# Nanobody design against a DUF2325 domain-containing protein from Bacillaceae

Target sequence: MRKVVAVIGGSQKQTYKKIGEKYGVQILFHSGKNGSKKELQNVVKKADCCVLLLGACGHVSMDLVKIACKKQGKELLFHNGFGASGAIQRCVNHLNQIA

Starting nanobody (numbered sequentially, without an antibody scheme): QVQLQESGGGLVQAGGSLRLSCAASGGTFIIEYMAWFRQAPGKAREFAAGIDVDTGTTDYEDSVKGRFTISRDNAKNTMYLQMNSLKPEDTAVYYCAAHIEIITGGGSDGGIRIYWGKGTQVTVSS

Backbone model:
């Protein structure tokens, strides 16, 4: 019953996973740089909460994530800059509020 | 907060038509996108149609394209789904969804929250 947090953007996959372990969530990472539509749709499908790292995500990938969230009925958080710890914490807090 | 109220569902013969309405109310909000989702018995909730509030751009799932038309009236808080040439496989609970931009102050980041209606049953008999 572990929640899944998708982090879209950046390059620090293992760091994000360690932060997720701290909060008891699974991290699903996508760099946001190679923008495959199908790839990003699958990431959104698997996630309970999505966060875009706005300063570390390609424009095409960002648009594809927004569209996927709209069509899948998924909420999306925006996070300025590269600080993944804060972004993951925001998703965790959000998930706790709606649980 | 935002409340969404669907209406217009019911029982209809195959080949018939229905028009669903979704009224949004309850305080101050900025709606970025509105959509209809549907959930058939034993299946996951699926996107059917959506409309971008600012541009009016519409989008449809392939199975309803050409048969369903999403629109929004001058009030900007009411969305419609005209469903023509209905088929038994269109039988589902139809949910209105509103994507609302959350605006936060002091150094925080925004996001998009989704508010859902309670759903309205559409049943298409053969």
């Amino acid at each position: 019953m572990r929640k899944v947090v998708a982090v879209i953007g950046g390059s620090q996959k293992q760091t994000y996973k360690k932060i997720g372990e701290k909060y008891g969530v699974q991290i699903l990472f996508h760099s946001g740089k190679n923008g495959s539509k199908k790839e990003l749709q699958n990431v959104v499908k698997k996630a309970d909460c999505c966060v875009l790292l706005l300063g570390a995500c390609g424009h095409v990938s960002m648009d594809l994530v927004k569209i996927a969230c709209k069509k899948q009925g998924k909420e999306l958080l925006f996070h300025n800059g590269f600080g993944a710890s804060g972004a993951i914490q925001r998703c965790v807090n959000h998930l706790n509020q709606i649980a | 907060q935002v409340q969404l109220q669907e209406s217009g569902g019911g029982l209809v013969q195959a080949g018939g038509s229905l028009r669903l309405s979704c009224a949004a109310s309850g305080g101050t909000f900025i709606i970025e996108y509105m959509a209809w989702f549907r959930q058939a018995p034993g299946k996951a909730r699926e996107f059917a149609a959506g409309i971008d509030v600012d541009t009016g751009t519409t989008d449809y799932e392939d199975s309803v394209k050409g048969r369903f038309t999403i629109s929004r009236d001058n009030a900007k808080n009411t969305m419609y789904l005209q469903m023509n040439s209905l088929k038994p496989e269109d039988t589902a609970v139809y949910y209105c969804a509103a994507h609302i931009e959350i605006i936060t102050g002091g150094g925080s980041d925004g996001g998009i929250r989704i508010y859902w209606g309670k759903g309205t049953q559409v049943t298409v008999s053969s």

All structures and binding outcomes here are computed, and none has been measured.

## 1. D109→Y and I114→N

With these CDR3 replacements, predicted binding is greatly reduced. In the starting design, D109 forms a salt bridge with target R90, and I114 lies along target G73, K74 and E75. The variant has no reliable placement on the target. Losing either the charge pair or the nonpolar contact could be responsible.

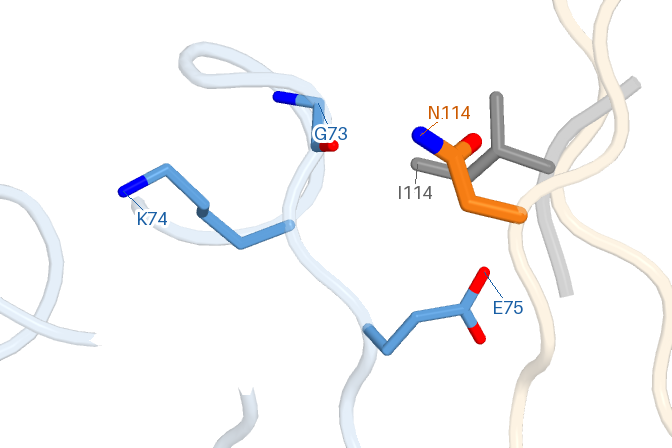
I114→N beside target G73, K74 and E75, with the old side chain gray, the new one orange and target residues blue. These views use one predicted model apiece and draw its polar contacts as dashes; the text goes by what most predictions agree on, which may be fewer bonds.

## 2. Y33→L

This CDR1 replacement leaves predicted binding essentially unchanged. Y33 rests against target K70, while the smaller leucine makes no lasting contact. Binder H99 and I112 pick up contacts with K70, which may compensate. The starting design remains the running best.

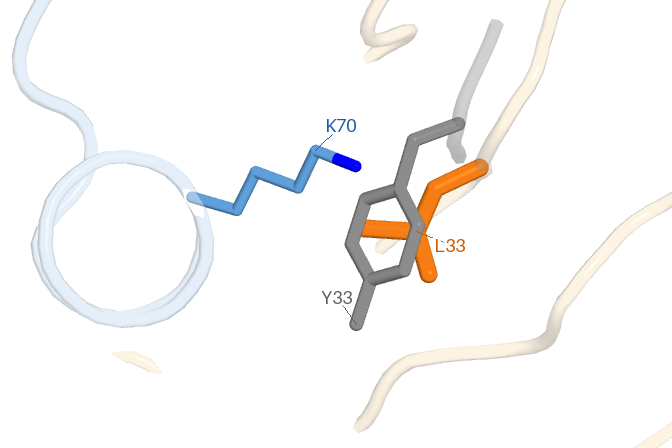
Y33→L near target K70.

## 3. H99→F

Phenylalanine at this CDR3 position makes the nanobody much more likely to bind, by the model. Both rings lie against target K70, so the contacts alone do not explain the gain. A nonpolar ring may suit the lysine's hydrocarbon stem better than polar histidine does. F99 is carried into the new running best.

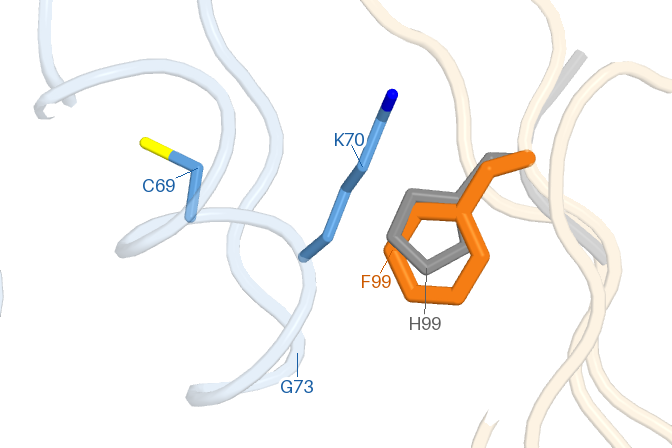
H99→F with target C69, K70 and G73.

## 4. G106→N

The prediction is about level after this CDR3 replacement. Neither glycine nor asparagine keeps contact with the target, which probably explains the indifference. G106 stays.

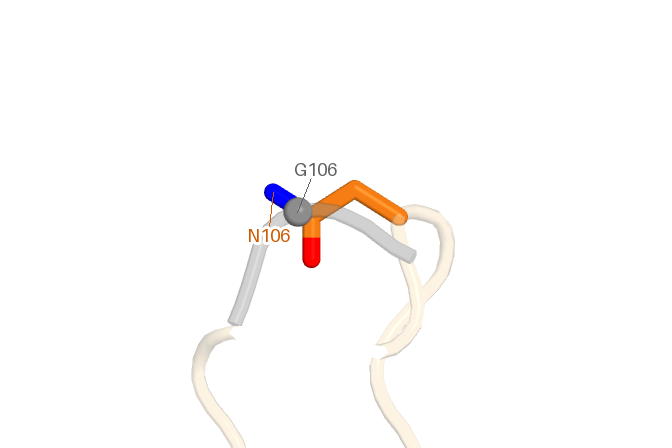
G106→N, with no target residue close enough to draw.

## 5. G107→Y and G111→A

These CDR3 replacements come out neither ahead nor behind in the prediction. G107 only grazes target N80, and tyrosine finds no stable partner. A111 settles against target L77, which glycine merely brushes, but binder E101 loses contact with target F78. Neither replacement is kept.

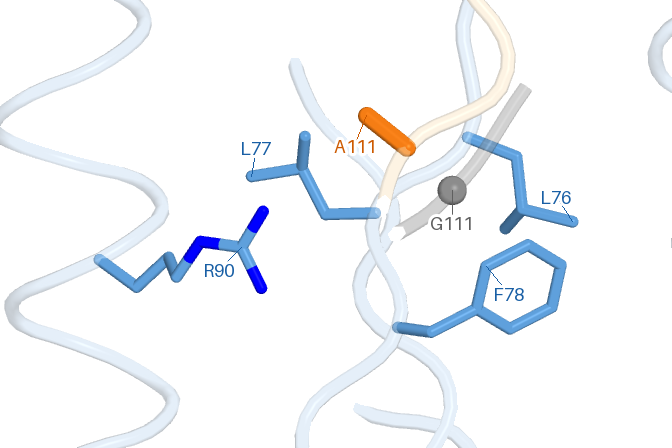
G111→A beside target L76, L77, F78 and R90.

## 6. S108→D and G111→K

Predicted binding holds steady with this CDR3 pair. S108 only skims target R90, whereas D108 meets target N80 and K111 lies against target L77. Meanwhile, binder I112 loses contact with target K66 and the side of L76, so gains and losses may cancel. The running best stands.

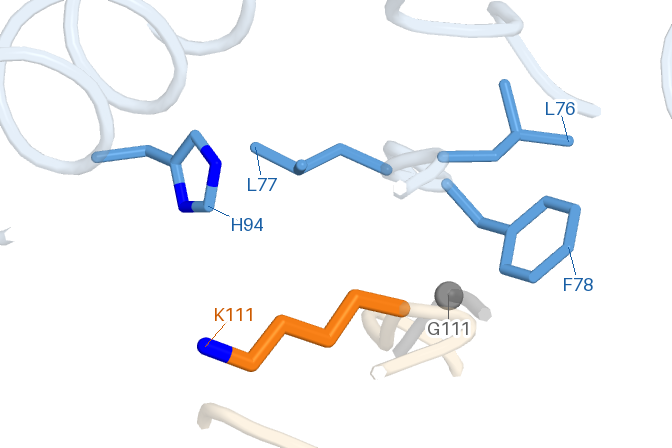
G111→K beside target L76, L77, F78 and H94.

## 7. G110→F

The modelled interface is no better or worse with this CDR3 replacement. The backbone hydrogen bond from position 110 to target F78 survives, and the new ring also leans on F78. Binder E101 loses its own F78 contact, suggesting an exchange of partners with little net gain. G110 is retained.

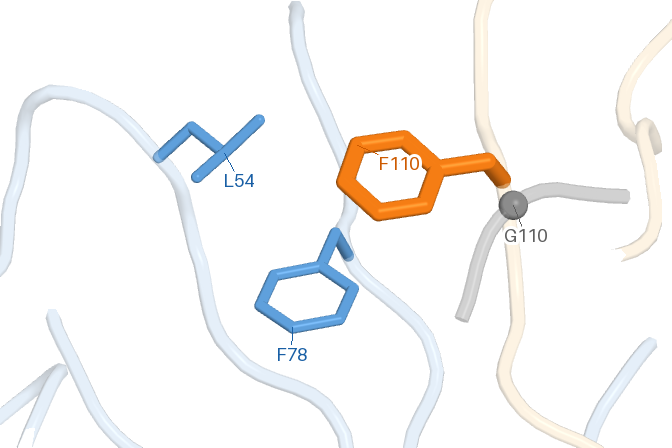
G110→F with target L54 and F78.

## 8. G105→E and G111→D

Together these CDR3 replacements fall far behind in the prediction. Position 105 has no lasting target contact before or after. D111 touches target L77, hydrogen-bonds to the F78 backbone and forms a salt bridge with target R90, but binder G110 loses its backbone bond to F78. The new polar contacts may come at the cost of strand pairing, though E105 could also contribute. Both are discarded.

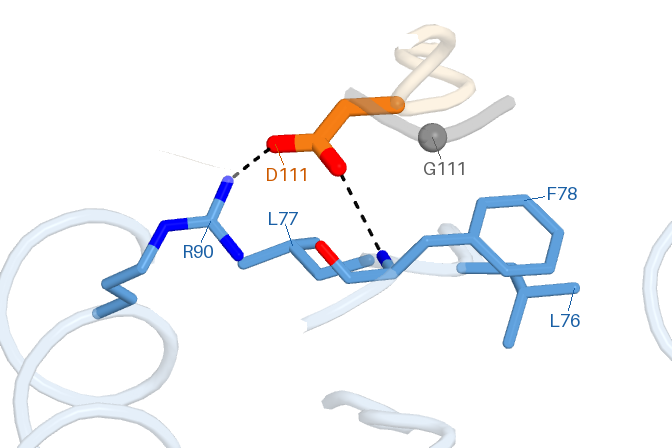
G111→D beside target L76, L77, F78 and R90.

## 9. S108→Y and I114→F

By the model, this CDR3 variant is far less likely to bind. S108 has only a marginal contact with target R90, while I114 fits closely along target G73 to E75. With the aromatic rings in place, no dependable binding arrangement emerges. Crowding is plausible, but it cannot be assigned to either position, and the running best stays.

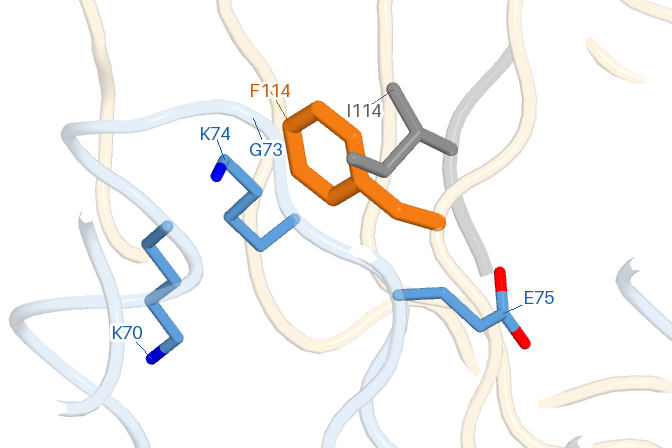
I114→F with target K70, G73, K74 and E75.

## 10. D59→P and G107→S

The modelled interface deteriorates sharply with these replacements. D59, in CDR2, lies against target K71 and forms a salt bridge with it, whereas uncharged proline hardly reaches it. In CDR3, serine gives up glycine's faint contact with target N80. The lost charge pair is the likelier cause, although proline may also strain the backbone. Neither is adopted.

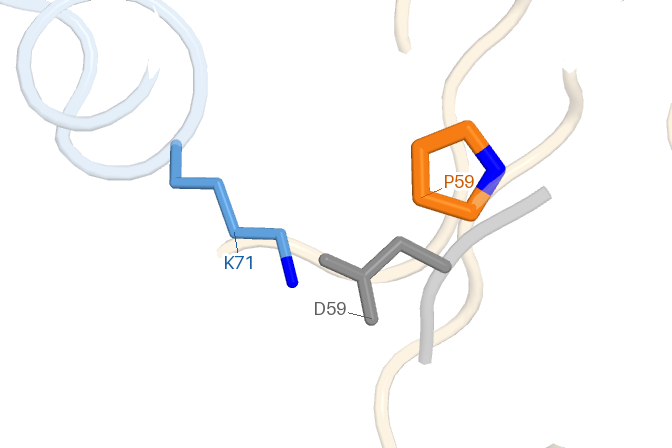
D59→P near target K71.

## 11. D59→G

Predicted binding drops steeply with this single replacement. Glycine removes the carboxylate that pairs with target K71, and the model can no longer place the nanobody with confidence. Taken with the proline variant, this suggests that the salt bridge is an important anchor. D59 stays.

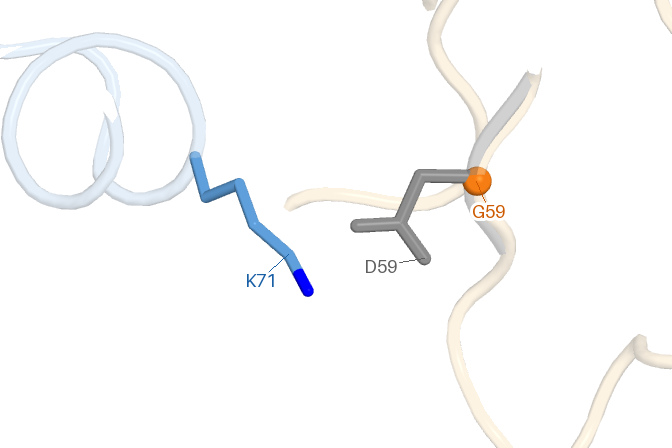
D59→G near target K71, with the variant laid onto the earlier design's pose.

## 12. E101→D

This CDR3 replacement comes out behind in the prediction. E101 reaches target F78, but aspartate, with the same charge and one less methylene, holds no target contact. Binder I112 also loses some contact with target K66 and L76. Side-chain length seems to matter here, and E101 is kept.

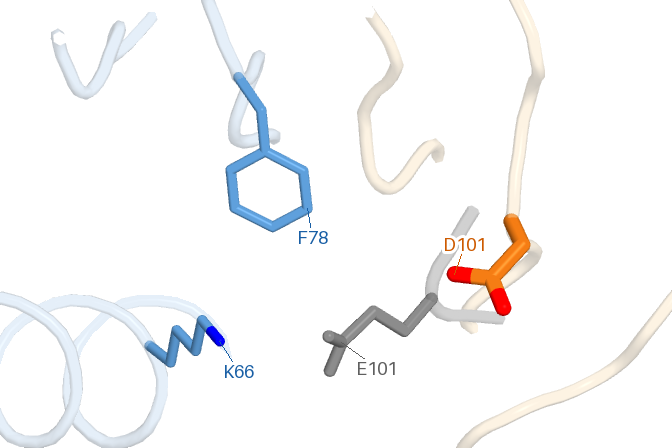
E101→D with target K66 and F78.

## 13. G111→R and I114→L

These CDR3 replacements leave predicted binding greatly reduced. Beforehand, G111 brushes target L76 to F78 and I114 follows target G73 to E75. The variant yields no trustworthy pose to compare. Arginine might be repelled by target R90, or leucine's different branching might fit poorly, and the pair cannot separate these possibilities. Both are dropped.

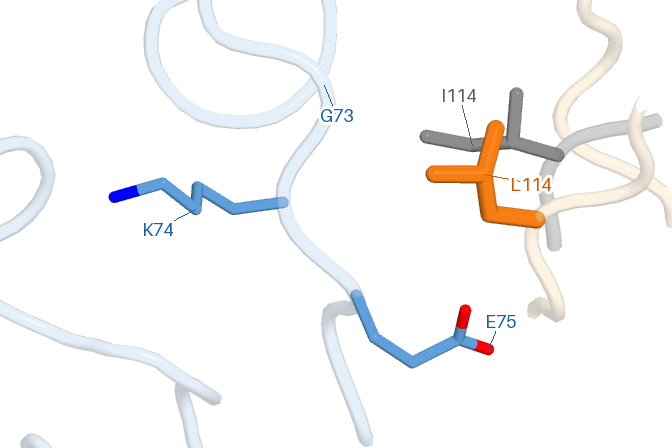
I114→L beside target G73, K74 and E75.

## 14. S108→R and G111→I

The modelled interface improves with this CDR3 pair. R108 meets target N80, where serine only skims target R90. I111 rests against target L77 and H94, plausibly covering nonpolar surface that glycine leaves open. Earlier variants also reach N80 and L77 without a gain, so the particular side chains may matter, but neither can be credited alone. Both enter the running best.

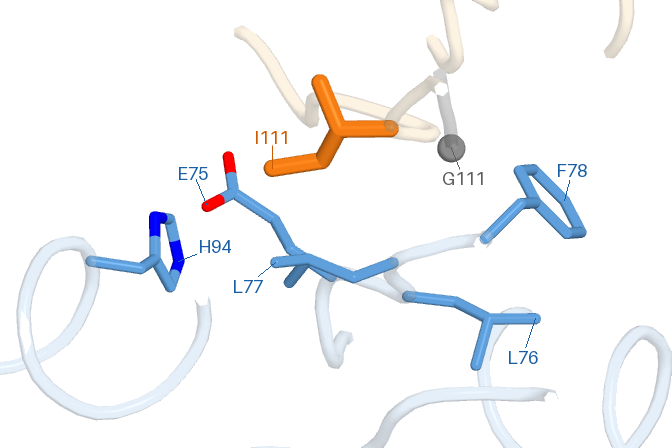
G111→I with target E75, L76, L77, F78 and H94.

## 15. Y33→W and R113→D

This variant is much less likely to bind, by the model. Y33 in CDR1 contacts target K70, and R113 in CDR3 forms a salt bridge with target E75. After the replacements, the nanobody's position is uncertain. Aspartate would put like charges together at E75, a plausible cause, though the bulkier tryptophan may also interfere. The running best is unchanged.

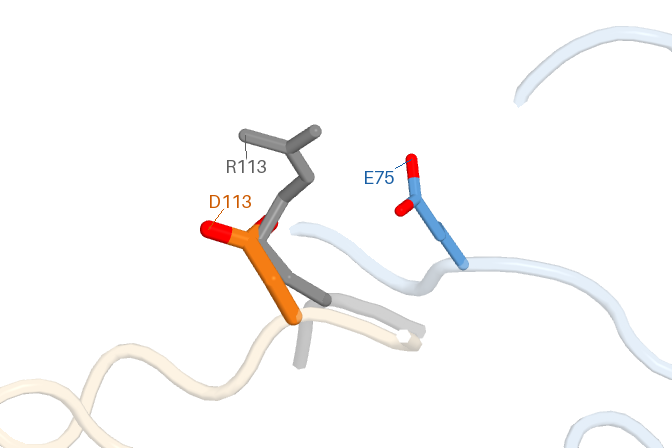
R113→D near target E75, with the variant laid onto the earlier design's pose.

## 16. I103→W and I112→L

Predicted binding is improved by these CDR3 replacements. I103 has no lasting target contact, whereas the larger tryptophan reaches target L54 and F78. L112 keeps isoleucine's F78 contact and backbone bond to target L76, and also touches target K70. Binder E32 gains salt bridges with target K66 and K70, while binder D109 loses its hydrogen bond to target N80. Broader nonpolar coverage and the new charge pairs may both help. The replacements are carried forward together.

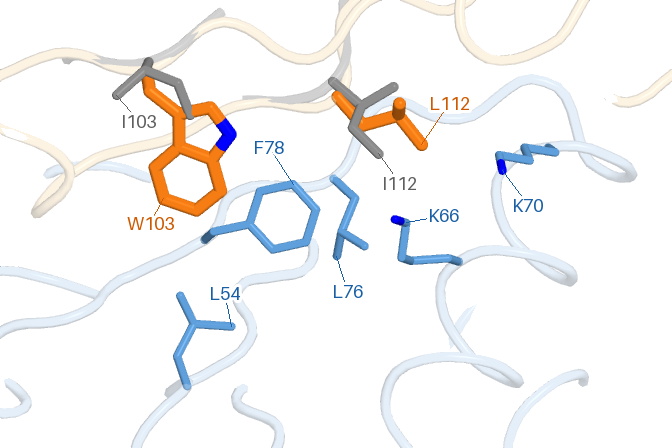
I112→L and I103→W with target L54, K66, K70, L76 and F78.

## 17. I114→V

Valine at this CDR3 position leaves the prediction about where it was. It gives up isoleucine's contacts with target G73 and K74 but still touches target E75 and keeps the backbone hydrogen bond to it. That remaining attachment appears sufficient. I114 is retained.

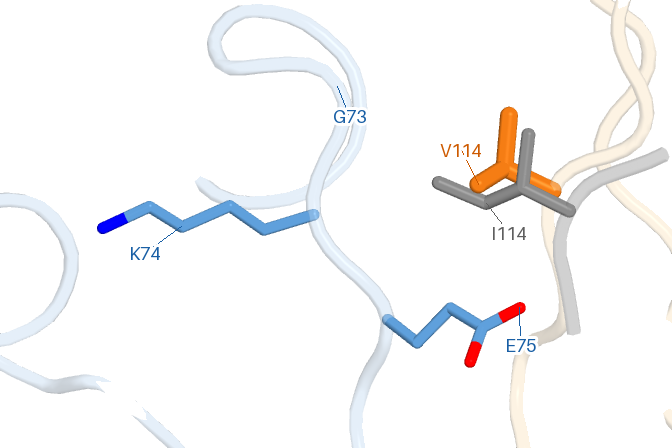
I114→V beside target G73, K74 and E75.

## 18. I114→K

With lysine here, the nanobody is about as likely to bind, by the model. K114 preserves the contact and backbone bond with target E75, and hydrogen-bonds to the backbone of target G73. Binder E32 loses its salt bridge with target K66. The position evidently need not be strictly nonpolar, but the replacement is not kept.

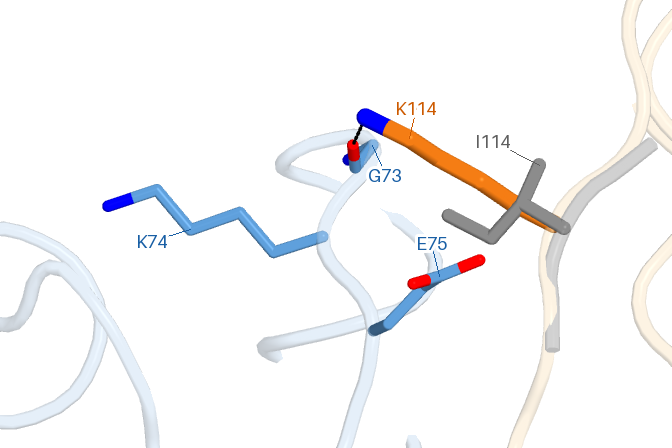
I114→K beside target G73, K74 and E75.

## 19. R113→K and I114→V

Predicted binding is effectively unchanged by this CDR3 pair. K113 forms the same salt bridge with target E75 as arginine, and V114 again holds the backbone bond to E75. Either positive side chain seems to serve at 113. The running best stands.

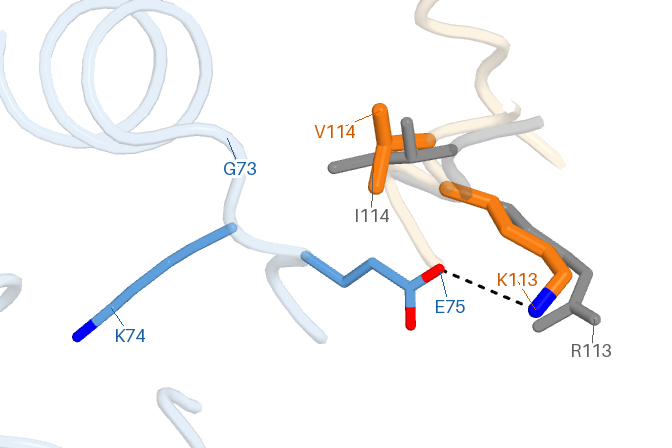
I114→V and R113→K with target G73, K74 and E75.

## The best design

The best design is variant 16, carrying H99→F, I103→W, S108→R, G111→I and I112→L. It comes out far ahead of the start in the prediction, and its interface is modelled with confidence.

Final sequence: QVQLQESGGGLVQAGGSLRLSCAASGGTFIIEYMAWFRQAPGKAREFAAGIDVDTGTTDYEDSVKGRFTISRDNAKNTMYLQMNSLKPEDTAVYYCAAFIEIWTGGGRDGILRIYWGKGTQVTVSS

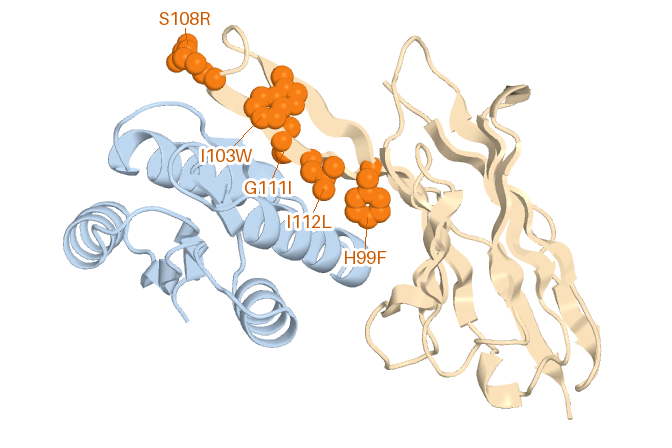
The whole final complex, with the target pale blue, the binder pale orange and side chains that differ from the start as orange spheres.

## What this target wants from a binder

The predictions favor a CDR3 that runs along the target's L76 to F78 strand, with backbone hydrogen bonds from binder 110 to F78, 112 to L76 and 114 to the adjoining E75. Nonpolar side chains surround this pairing. Binder F99 against target K70 is the only gain traced to a single replacement. W103 over target L54 and F78, L112 between target K70 and F78, and I111 against target L77 are each favored as part of a pair. Framework F37, F47 and W116 cover target K71 to G73, though their importance is untested.

Complementary charges are also favored. The best-supported is binder D59 opposite target K71. The final model also pairs binder E32 with target K66 and K70, binder E101 with K66, and binder D109 with target R90. Binder 113 can be arginine or lysine opposite target E75.

The model tolerates L33, N106, F110, and valine or lysine at 114, without rewarding them. It disfavors removing D59 or shortening E101. Acidic residues at 111 or 113, arginine at 111, tyrosine at 109, and asparagine, phenylalanine or leucine at 114 warrant caution, although each appears only alongside another replacement. Extra contacts that disturb the backbone pairing are probably a poor trade.